The target was phosphoribosylformylglycinamidine synthase subunit PurS from Alphaproteobacteria.

Target sequence: MNYKIEICVKLKNDVLDPQGKAIQKAAYSMGLKNISEINQGKFFEIVIRNANNLDKAKKLASELADKLLVNKIIENYEIASVKKI

Starting antibody Fv, numbered sequentially along each chain: VH: EVQLVESGGGLVQPGGSLRLSCVASGLSLEDAAASWVRQAPGKGLEWVSAIKAYQDSTYYSDSVKGRFTISRDSSMNTLYLQMDSLRVEDTAVYFCARYGWEETEDELTLIRGFAYWGQGTLVTVSS VL: QSVVTQPPSVSAAPGQKVTISCSGGSFNIGRNYVSWYQQLPGTAPKLLIYDDNKRPSGIPDRFSGSKSGTSATLDITGLQTGDEADYYCGTYDSSTDGWVFGGGTKLTVL

Structure prediction before any mutation:
Amino acid sequence: MNYKIEICVKLKNDVLDPQGKAIQKAAYSMGLKNISEINQGKFFEIVIRNANNLDKAKKLASELADKLLVNKIIENYEIASVKKI
Amino acid sequence: EVQLVESGGGLVQPGGSLRLSCVASGLSLEDAAASWVRQAPGKGLEWVSAIKAYQDSTYYSDSVKGRFTISRDSSMNTLYLQMDSLRVEDTAVYFCARYGWEETEDELTLIRGFAYWGQGTLVTVSS
Amino acid sequence: QSVVTQPPSVSAAPGQKVTISCSGGSFNIGRNYVSWYQQLPGTAPKLLIYDDNKRPSGIPDRFSGSKSGTSATLDITGLQTGDEADYYCGTYDSSTDGWVFGGGTKLTVL
Repeated sequence: MNYKIEICVKLKNDVLDPQGKAIQKAAYSMGLKNISEINQGKFFEIVIRNANNLDKAKKLASELADKLLVNKIIENYEIASVKKI
Repeated sequence: EVQLVESGGGLVQPGGSLRLSCVASGLSLEDAAASWVRQAPGKGLEWVSAIKAYQDSTYYSDSVKGRFTISRDSSMNTLYLQMDSLRVEDTAVYFCARYGWEETEDELTLIRGFAYWGQGTLVTVSS
Repeated sequence: QSVVTQPPSVSAAPGQKVTISCSGGSFNIGRNYVSWYQQLPGTAPKLLIYDDNKRPSGIPDRFSGSKSGTSATLDITGLQTGDEADYYCGTYDSSTDGWVFGGGTKLTVL
């Protein structure tokens, strides 16, 4: 069975976000002066084929995130949903 | 049926140590965020520590940083709290709590809140 | 003294509605999902509301949550004597990198 999995990846709270700060500075220069903070992350939609059930699909997604999607030194991730498609 | 069962509480002198355990059945302690939450007699809930799903990332309240260590053994489906340098103000009932999953036939959606709780274990720190 | 505040008590008659507030700041309620918990005397807490306004399976719709800015609200309609309990809000606090609960509200059903 096929499953769609949503994963959110964010920087750890104590890690600086230079891209978010650069975007906020650019927004200020464009006249968007009420934006006090921009924080950036990654979002993944993953399709897994031939998993046995929702829990097995979730487990496989966690292995993918641990090995490839996430720099564990500076980032955390959260599996938000698993849906049969 | 889902259960979280805490153990390891007891009477200990200030400066002493205890290790709390929380054994889960009917659910995995690996696949959602897990926490220790304490409640001093007659007081409200106080978050103590958490460990993220599938990750070694741990978090502590300022009141316990450097003294308490949370850990998880996924093969034993057990959450631990190592409590060192105990103080009188650590006296409380300690609950194991975990985030949940809302489940339908075709979907799991993360519940970002403590959907599961144990019944607690009492830690008394007294001379 | 939690950084997230609740009234210490509220009361109402059976069948009435009660509103419990939860006030915080931009780094907790303002940025993060709020959840609500019921604690009956002598028992562990029970999740009532998650993600600001969602009910887990098994929670009746007379419990509802909402959030505006840095304040969250739990509404309980059709009060029953069995609703007499302590109620807590909770959320993540981005400034401390930790979870925080409100101080709790004792509901009395008169």

All structures and changes in binding were computational predictions, not laboratory measurements.

## Design 1: Arg112Gln

With heavy-chain Arg112Gln, the binder was predicted to bind less avidly than the starting design. This CDR-H3 arginine had formed a salt bridge with target Glu78, which neutral glutamine could not replace. The variant could not be placed reliably on the target, so the lost charge pair remained an inferred cause.

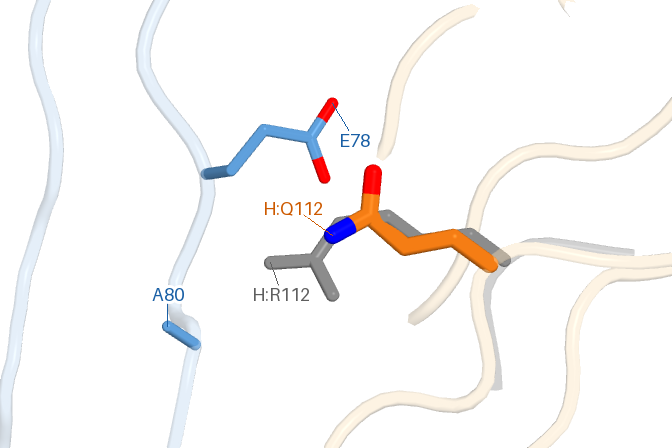
Heavy-chain Arg112Gln near target Glu78 and Ala80, with the old side chain gray, the new one orange and target residues blue. Throughout, dashed lines are the polar contacts of just the one model drawn; the discussion ignores those that don't recur across predictions.

## Design 2: Lys52Pro and Leu110Glu

With heavy-chain Lys52Pro and Leu110Glu, computed binding came out far weaker than for the working design. Lys52 in CDR-H2 had rested against target Asn76, while Leu110 in CDR-H3 had packed against target Glu78 and Ala80, hydrogen-bonding backbone to backbone with the latter. No dependable pose emerged. Proline may have distorted its loop, or glutamate repelled Glu78, but the effects were inseparable.

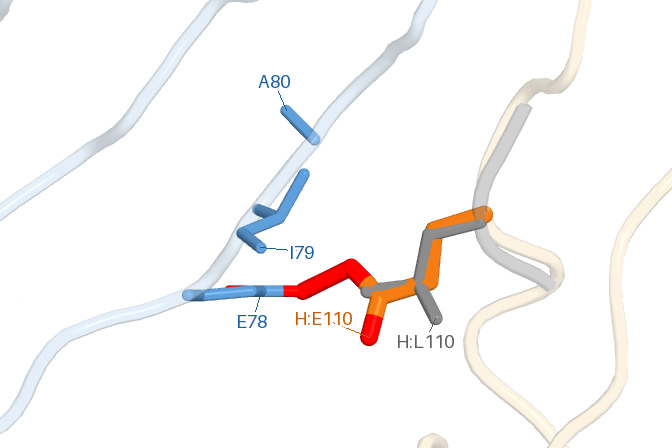
Heavy-chain Leu110Glu near target Glu78, Ile79 and Ala80.

## Design 3: Tyr54Arg

Predicted binding strength for the heavy-chain Tyr54Arg variant seemed lower than for the working design. The CDR-H2 tyrosine had lain against target Ser62 and Ile79, whereas arginine only grazed Ser62, Asp66 and Tyr77. A like-charge approach between heavy-chain Asp31 and target Asp55 disappeared, but this apparently did not offset losing the ring's packing.

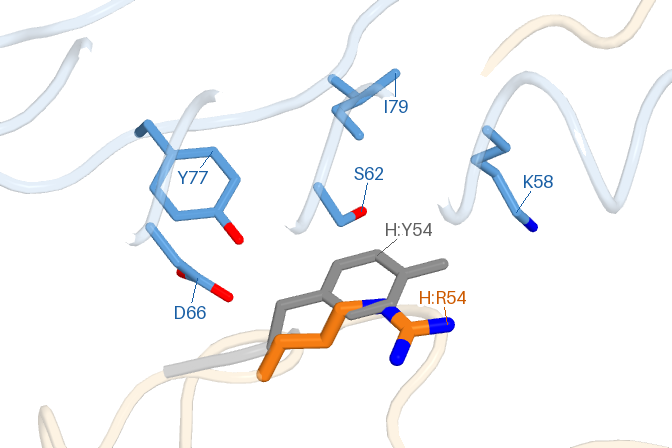
Heavy-chain Tyr54Arg near target Ser62, Asp66, Tyr77 and Ile79.

## Design 4: Leu110Gly

With heavy-chain Leu110Gly in place, the target was expected to be engaged less well than by the working design. The pose was too uncertain to interpret. Glycine could in principle keep the backbone bond to target Ala80, but it offered no side chain to cover that strand and probably loosened the loop.

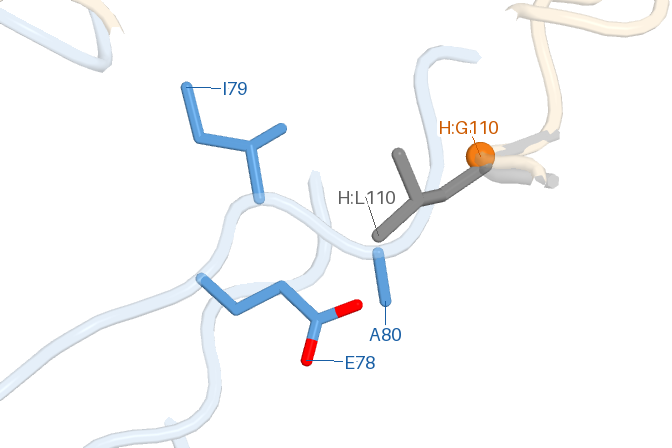
Heavy-chain Leu110Gly near target Glu78, Ile79 and Ala80.

## Design 5: Leu108Trp

With heavy-chain Leu108Trp, the binder was predicted to bind more avidly, and this became the working design. The CDR-H3 leucine had packed against target Leu54 and Lys58. Tryptophan kept the Leu54 contact and the backbone bond to target Val82, and spread over Tyr3, Val82 and Lys84, suggesting that this patch rewarded a broad nonpolar surface. Heavy-chain Tyr54 replaced heavy-chain Trp101 against target Lys58, and heavy-chain Ser57 lost its hydrogen bond to target Asn76.

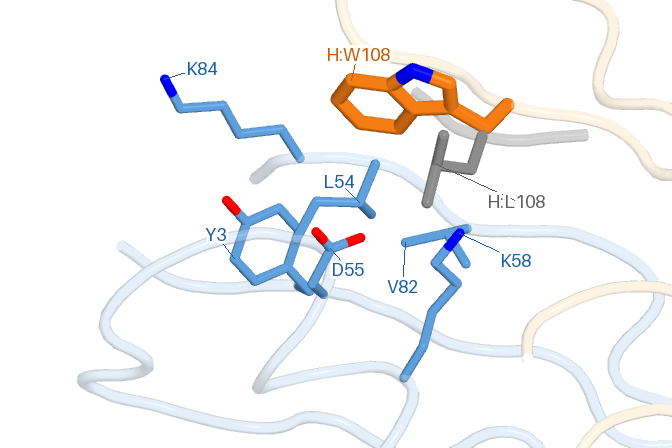
Heavy-chain Leu108Trp near target Tyr3, Leu54, Lys58, Val82 and Lys84.

## Design 6: Ser57Asp

With heavy-chain Ser57Asp, computed binding came out about equal to the working design, and the edit was not kept. The CDR-H2 serine now had no stable partner, and aspartate only brushed target Asn76, so little was exchanged.

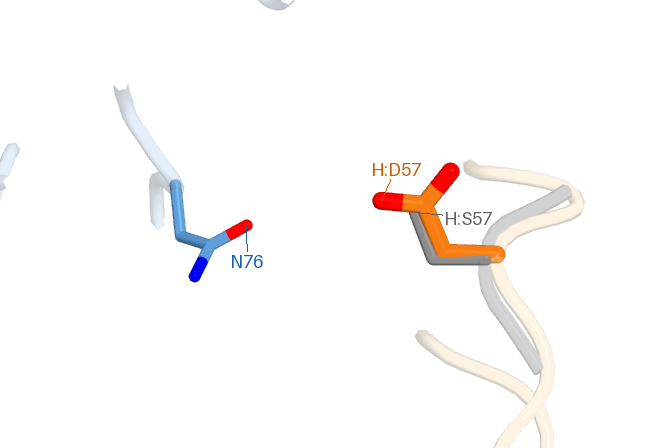
Heavy-chain Ser57Asp near target Asn76.

## Design 7: Arg112Lys

Predicted binding strength for the heavy-chain Arg112Lys variant seemed level with the working design, which retained arginine. Lysine preserved the salt bridge to target Glu78. Set beside the glutamine result, this suggested that positive charge mattered more than side-chain shape.

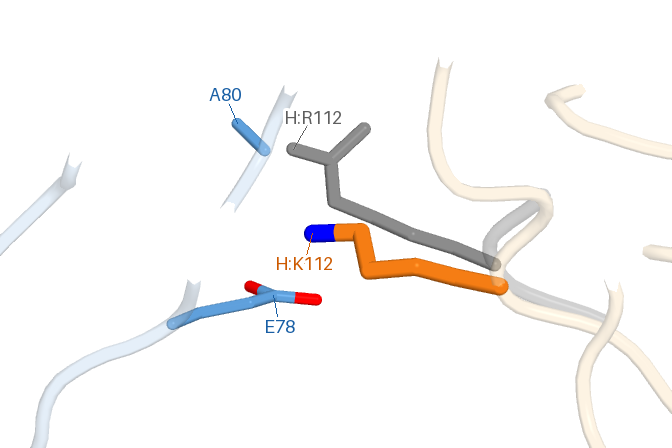
Heavy-chain Arg112Lys near target Glu78 and Ala80.

## Design 8: Lys52Tyr

With heavy-chain Lys52Tyr in place, modelled engagement of the target was worse than for the working design. Lysine had packed against target Asn76, but the rigid ring found no lasting contact. Although heavy-chain Trp101 regained target Lys58, heavy-chain Trp108 lost target Tyr3 and Lys84, and light-chain Tyr92 lost a hydrogen bond to target Asn13. The disturbance thus appeared to spread beyond CDR-H2.

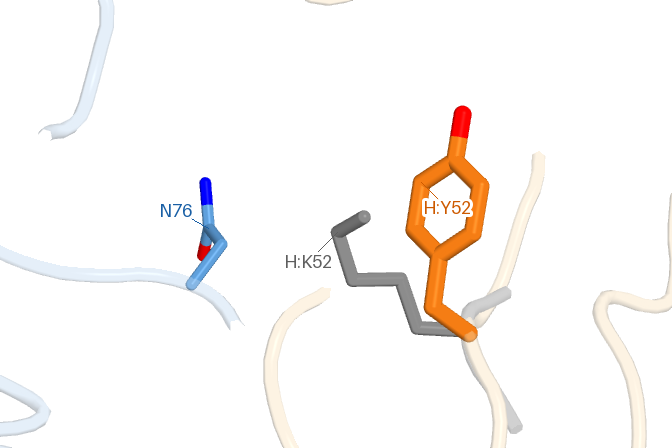
Heavy-chain Lys52Tyr near target Asn76.

## Design 9: Ser28Thr

With heavy-chain Ser28Thr, the binder was expected to bind more avidly, and the edit joined Leu108Trp in the working design. The CDR-H1 serine had made no persistent contact, whereas threonine hydrogen-bonded to Asp55 on the target helix. Both carry a hydroxyl, so threonine's branching may have oriented it better. Heavy-chain Trp101 also returned to target Lys58.

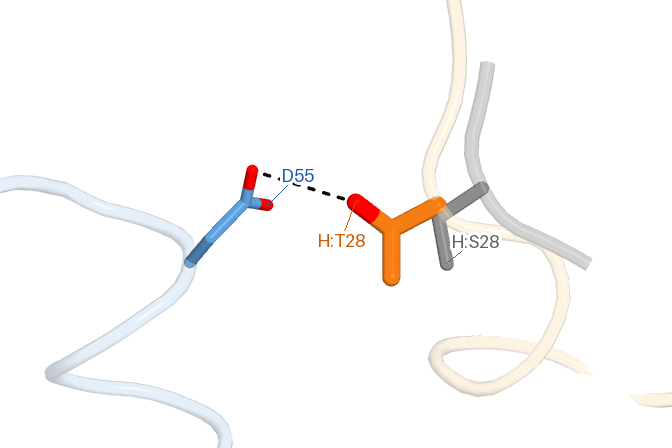
Heavy-chain Ser28Thr near target Asp55.

## Design 10: Tyr92Asn

With light-chain Tyr92Asn, computed binding came out about equal to the working design, which was left unchanged. The CDR-L3 tyrosine had only skimmed target Asn13, and the shorter asparagine held no contact, consistent with a peripheral role.

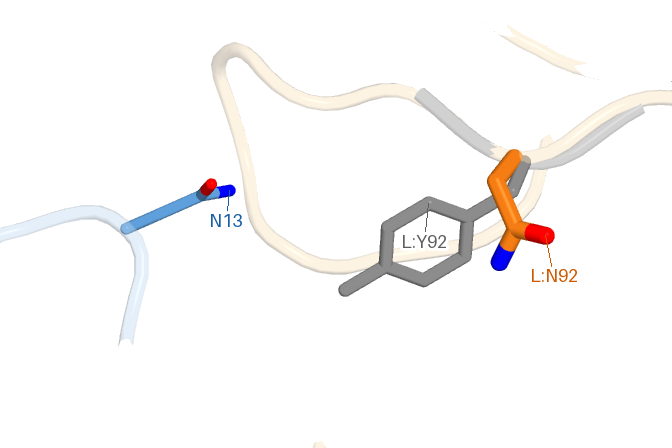
Light-chain Tyr92Asn near target Asn13.

## Design 11: Ala53Val and Arg112Phe

Predicted binding strength with heavy-chain Ala53Val and Arg112Phe seemed far lower than for the working design. In CDR-H2, alanine had scarcely reached target Tyr77, while valine packed against Tyr77 and Glu78. Phenylalanine, however, gave up the Glu78 salt bridge. Heavy-chain Lys52, Gln55 and Trp108 also lost their respective contacts with target Asn76, Tyr77 and Lys84, despite new hydrogen bonds to Asn13 and Asn76. Lost charge was a plausible cause, but neither edit was tested alone.

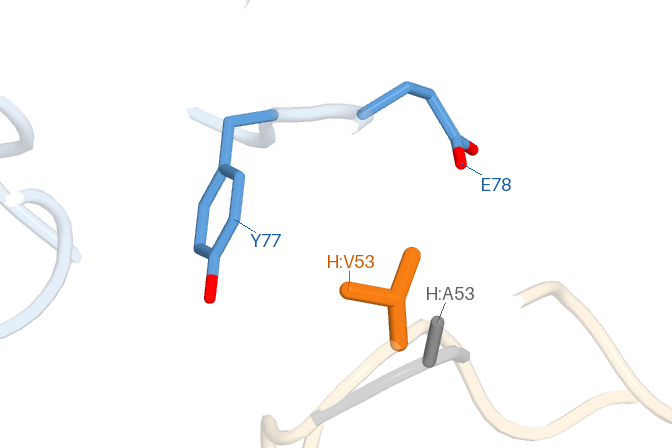
Heavy-chain Ala53Val near target Tyr77 and Glu78.

## Design 12: Thr109Ser and Asp97Leu

With heavy-chain Thr109Ser and light-chain Asp97Leu in place, modelled engagement was far worse than for the working design. Both threonine and serine in CDR-H3 merely brushed target Ala80 and Ser81. In CDR-L3, leucine still packed against target Asn13 but could not supply aspartate's hydrogen bond. Heavy-chain Glu30 lost its salt bridge to target Lys59, and heavy-chain Trp108 left target Lys84. The missing polar bonds may have contributed, though neither edit could be singled out.

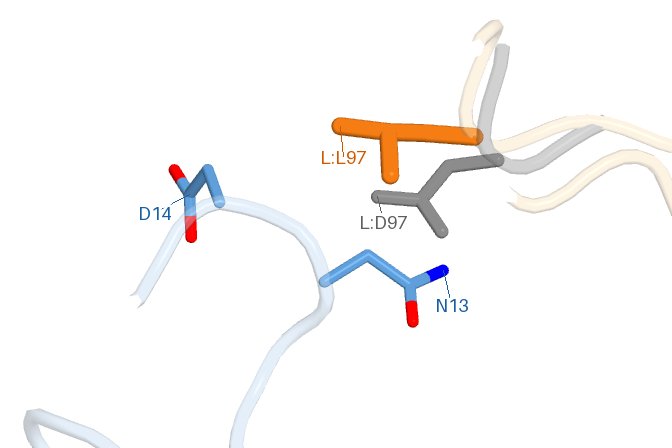
Light-chain Asp97Leu near target Asn13 and Asp14.

## Design 13: Thr28Lys and Arg112Tyr

With heavy-chain Thr28Lys and Arg112Tyr, the binder was predicted to bind far less avidly than the working design. Lysine lay against target Asp55 without forming a salt bridge or keeping threonine's hydrogen bond. Tyrosine reduced the Glu78 salt bridge to a hydrogen bond. Heavy-chain Trp108 again left target Lys84, and light-chain Asp97 lost its bond to target Asn13. Either edit, or both, could have been responsible.

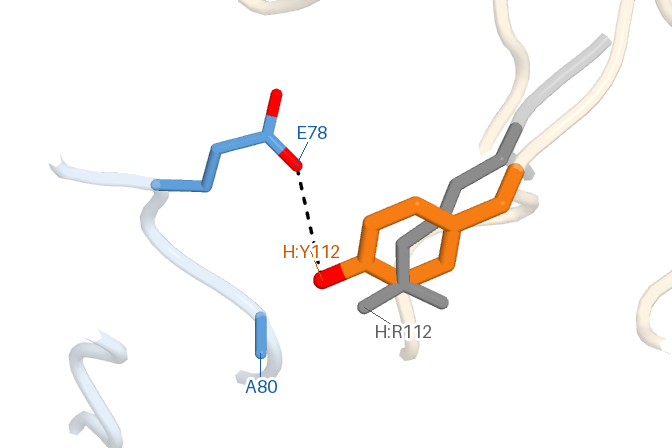
Heavy-chain Arg112Tyr near target Glu78 and Ala80.

## Design 14: Lys52Arg and Ser57Asp

With heavy-chain Lys52Arg and Ser57Asp, computed binding came out stronger, and both edits entered the working design. Arginine packed against target Asn76 as lysine had. Where serine had only grazed Asn76, aspartate hydrogen-bonded to it and formed a salt bridge with target Lys12. Heavy-chain Gln55 also gained a bond to Asn76. Ser57Asp alone had made little difference earlier, so arginine may have helped position it, but Lys52Arg was never isolated and Thr28 had since been added.

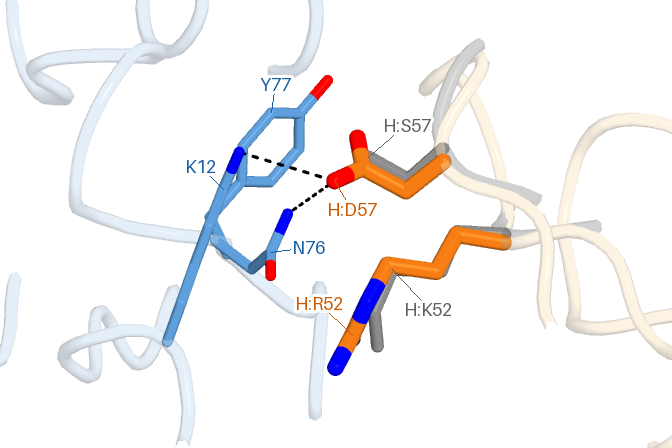
Heavy-chain Lys52Arg and Ser57Asp near target Lys12, Asn76 and Tyr77.

## Design 15: Gln55Phe

Predicted binding strength for the heavy-chain Gln55Phe variant seemed far lower than for the working design. The CDR-H2 glutamine had hydrogen-bonded to target Asn76 and the Tyr77 backbone. Phenylalanine, lacking polar side-chain groups, lay instead against Ser62 and Asp66 on the target helix. Heavy-chain Asp57 lost target Lys12 and Asn76, and heavy-chain Tyr54 lost target Ile79, suggesting that glutamine had anchored the loop.

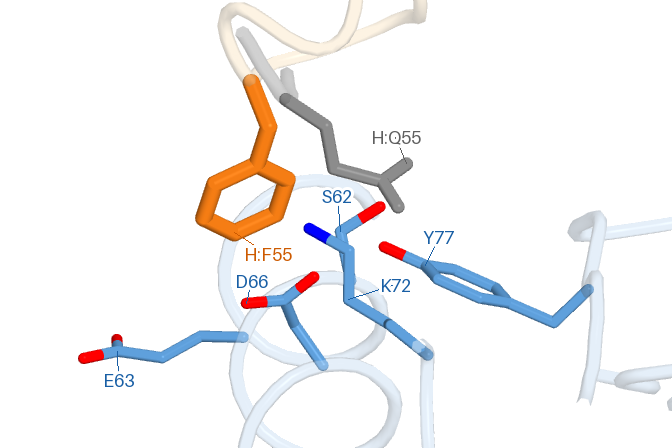
Heavy-chain Gln55Phe near target Ser62, Asp66 and Tyr77, with the old binder laid onto the new pose.

## Design 16: Arg112Lys

With heavy-chain Arg112Lys in place, the target was expected to be engaged about as well as by the working design, so arginine stayed. Lysine again formed the salt bridge to target Glu78, and its added packing against that residue brought no evident benefit.

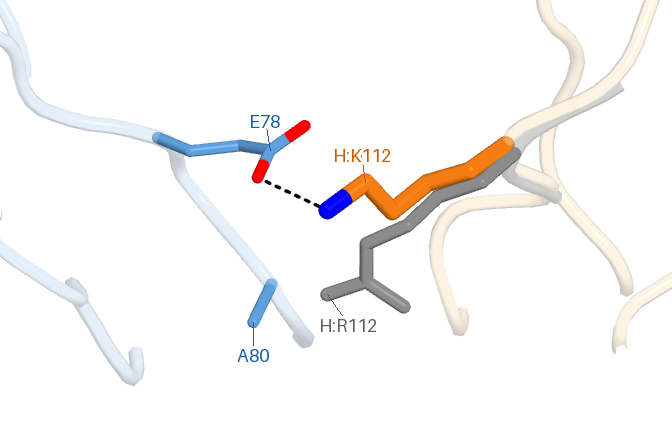
Heavy-chain Arg112Lys near target Glu78 and Ala80.

## The final design and the target's preferences

Design 14, carrying heavy-chain Ser28Thr, Lys52Arg, Ser57Asp and Leu108Trp, was the best overall. Its interface was modelled with confidence, and its predicted binding was far stronger than at the start.

Final sequence: VH: EVQLVESGGGLVQPGGSLRLSCVASGLTLEDAAASWVRQAPGKGLEWVSAIRAYQDDTYYSDSVKGRFTISRDSSMNTLYLQMDSLRVEDTAVYFCARYGWEETEDEWTLIRGFAYWGQGTLVTVSS VL: QSVVTQPPSVSAAPGQKVTISCSGGSFNIGRNYVSWYQQLPGTAPKLLIYDDNKRPSGIPDRFSGSKSGTSATLDITGLQTGDEADYYCGTYDSSTDGWVFGGGTKLTVL

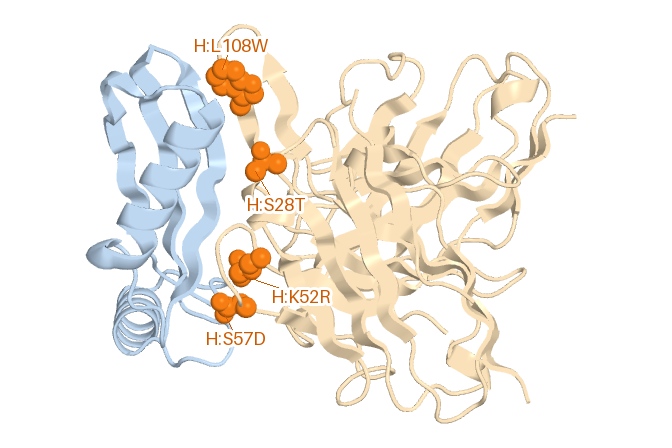
The final complex, with the target pale blue, the binder pale orange and side chains that differ from the start as orange spheres.

Along the target strand from Glu78 to Lys84, bound by CDR-H3 through backbone hydrogen bonds, the predictions favored tryptophan at heavy-chain 108, leucine at 110 and a positive charge at 112. Around target Lys12, Asn76 and Tyr77, they favored glutamine at heavy-chain 55, with arginine at 52 and aspartate at 57 as a pair. Against the helix, they favored threonine at heavy-chain 28 and tyrosine at 54. Heavy-chain Glu30, Asp31 and Trp101 and light-chain Arg31 also contacted the target but were never varied, while support for light-chain Asp97 came only from a paired edit.

The predictions argued against removing the charge facing target Glu78, stripping the side chain from heavy-chain 110, or replacing the ring at 54 with arginine. Aromatic bulk was favored on the nonpolar patch by target Leu54 and Val82, but not at heavy-chain 52 or 55, where long, flexible, polar side chains fared better.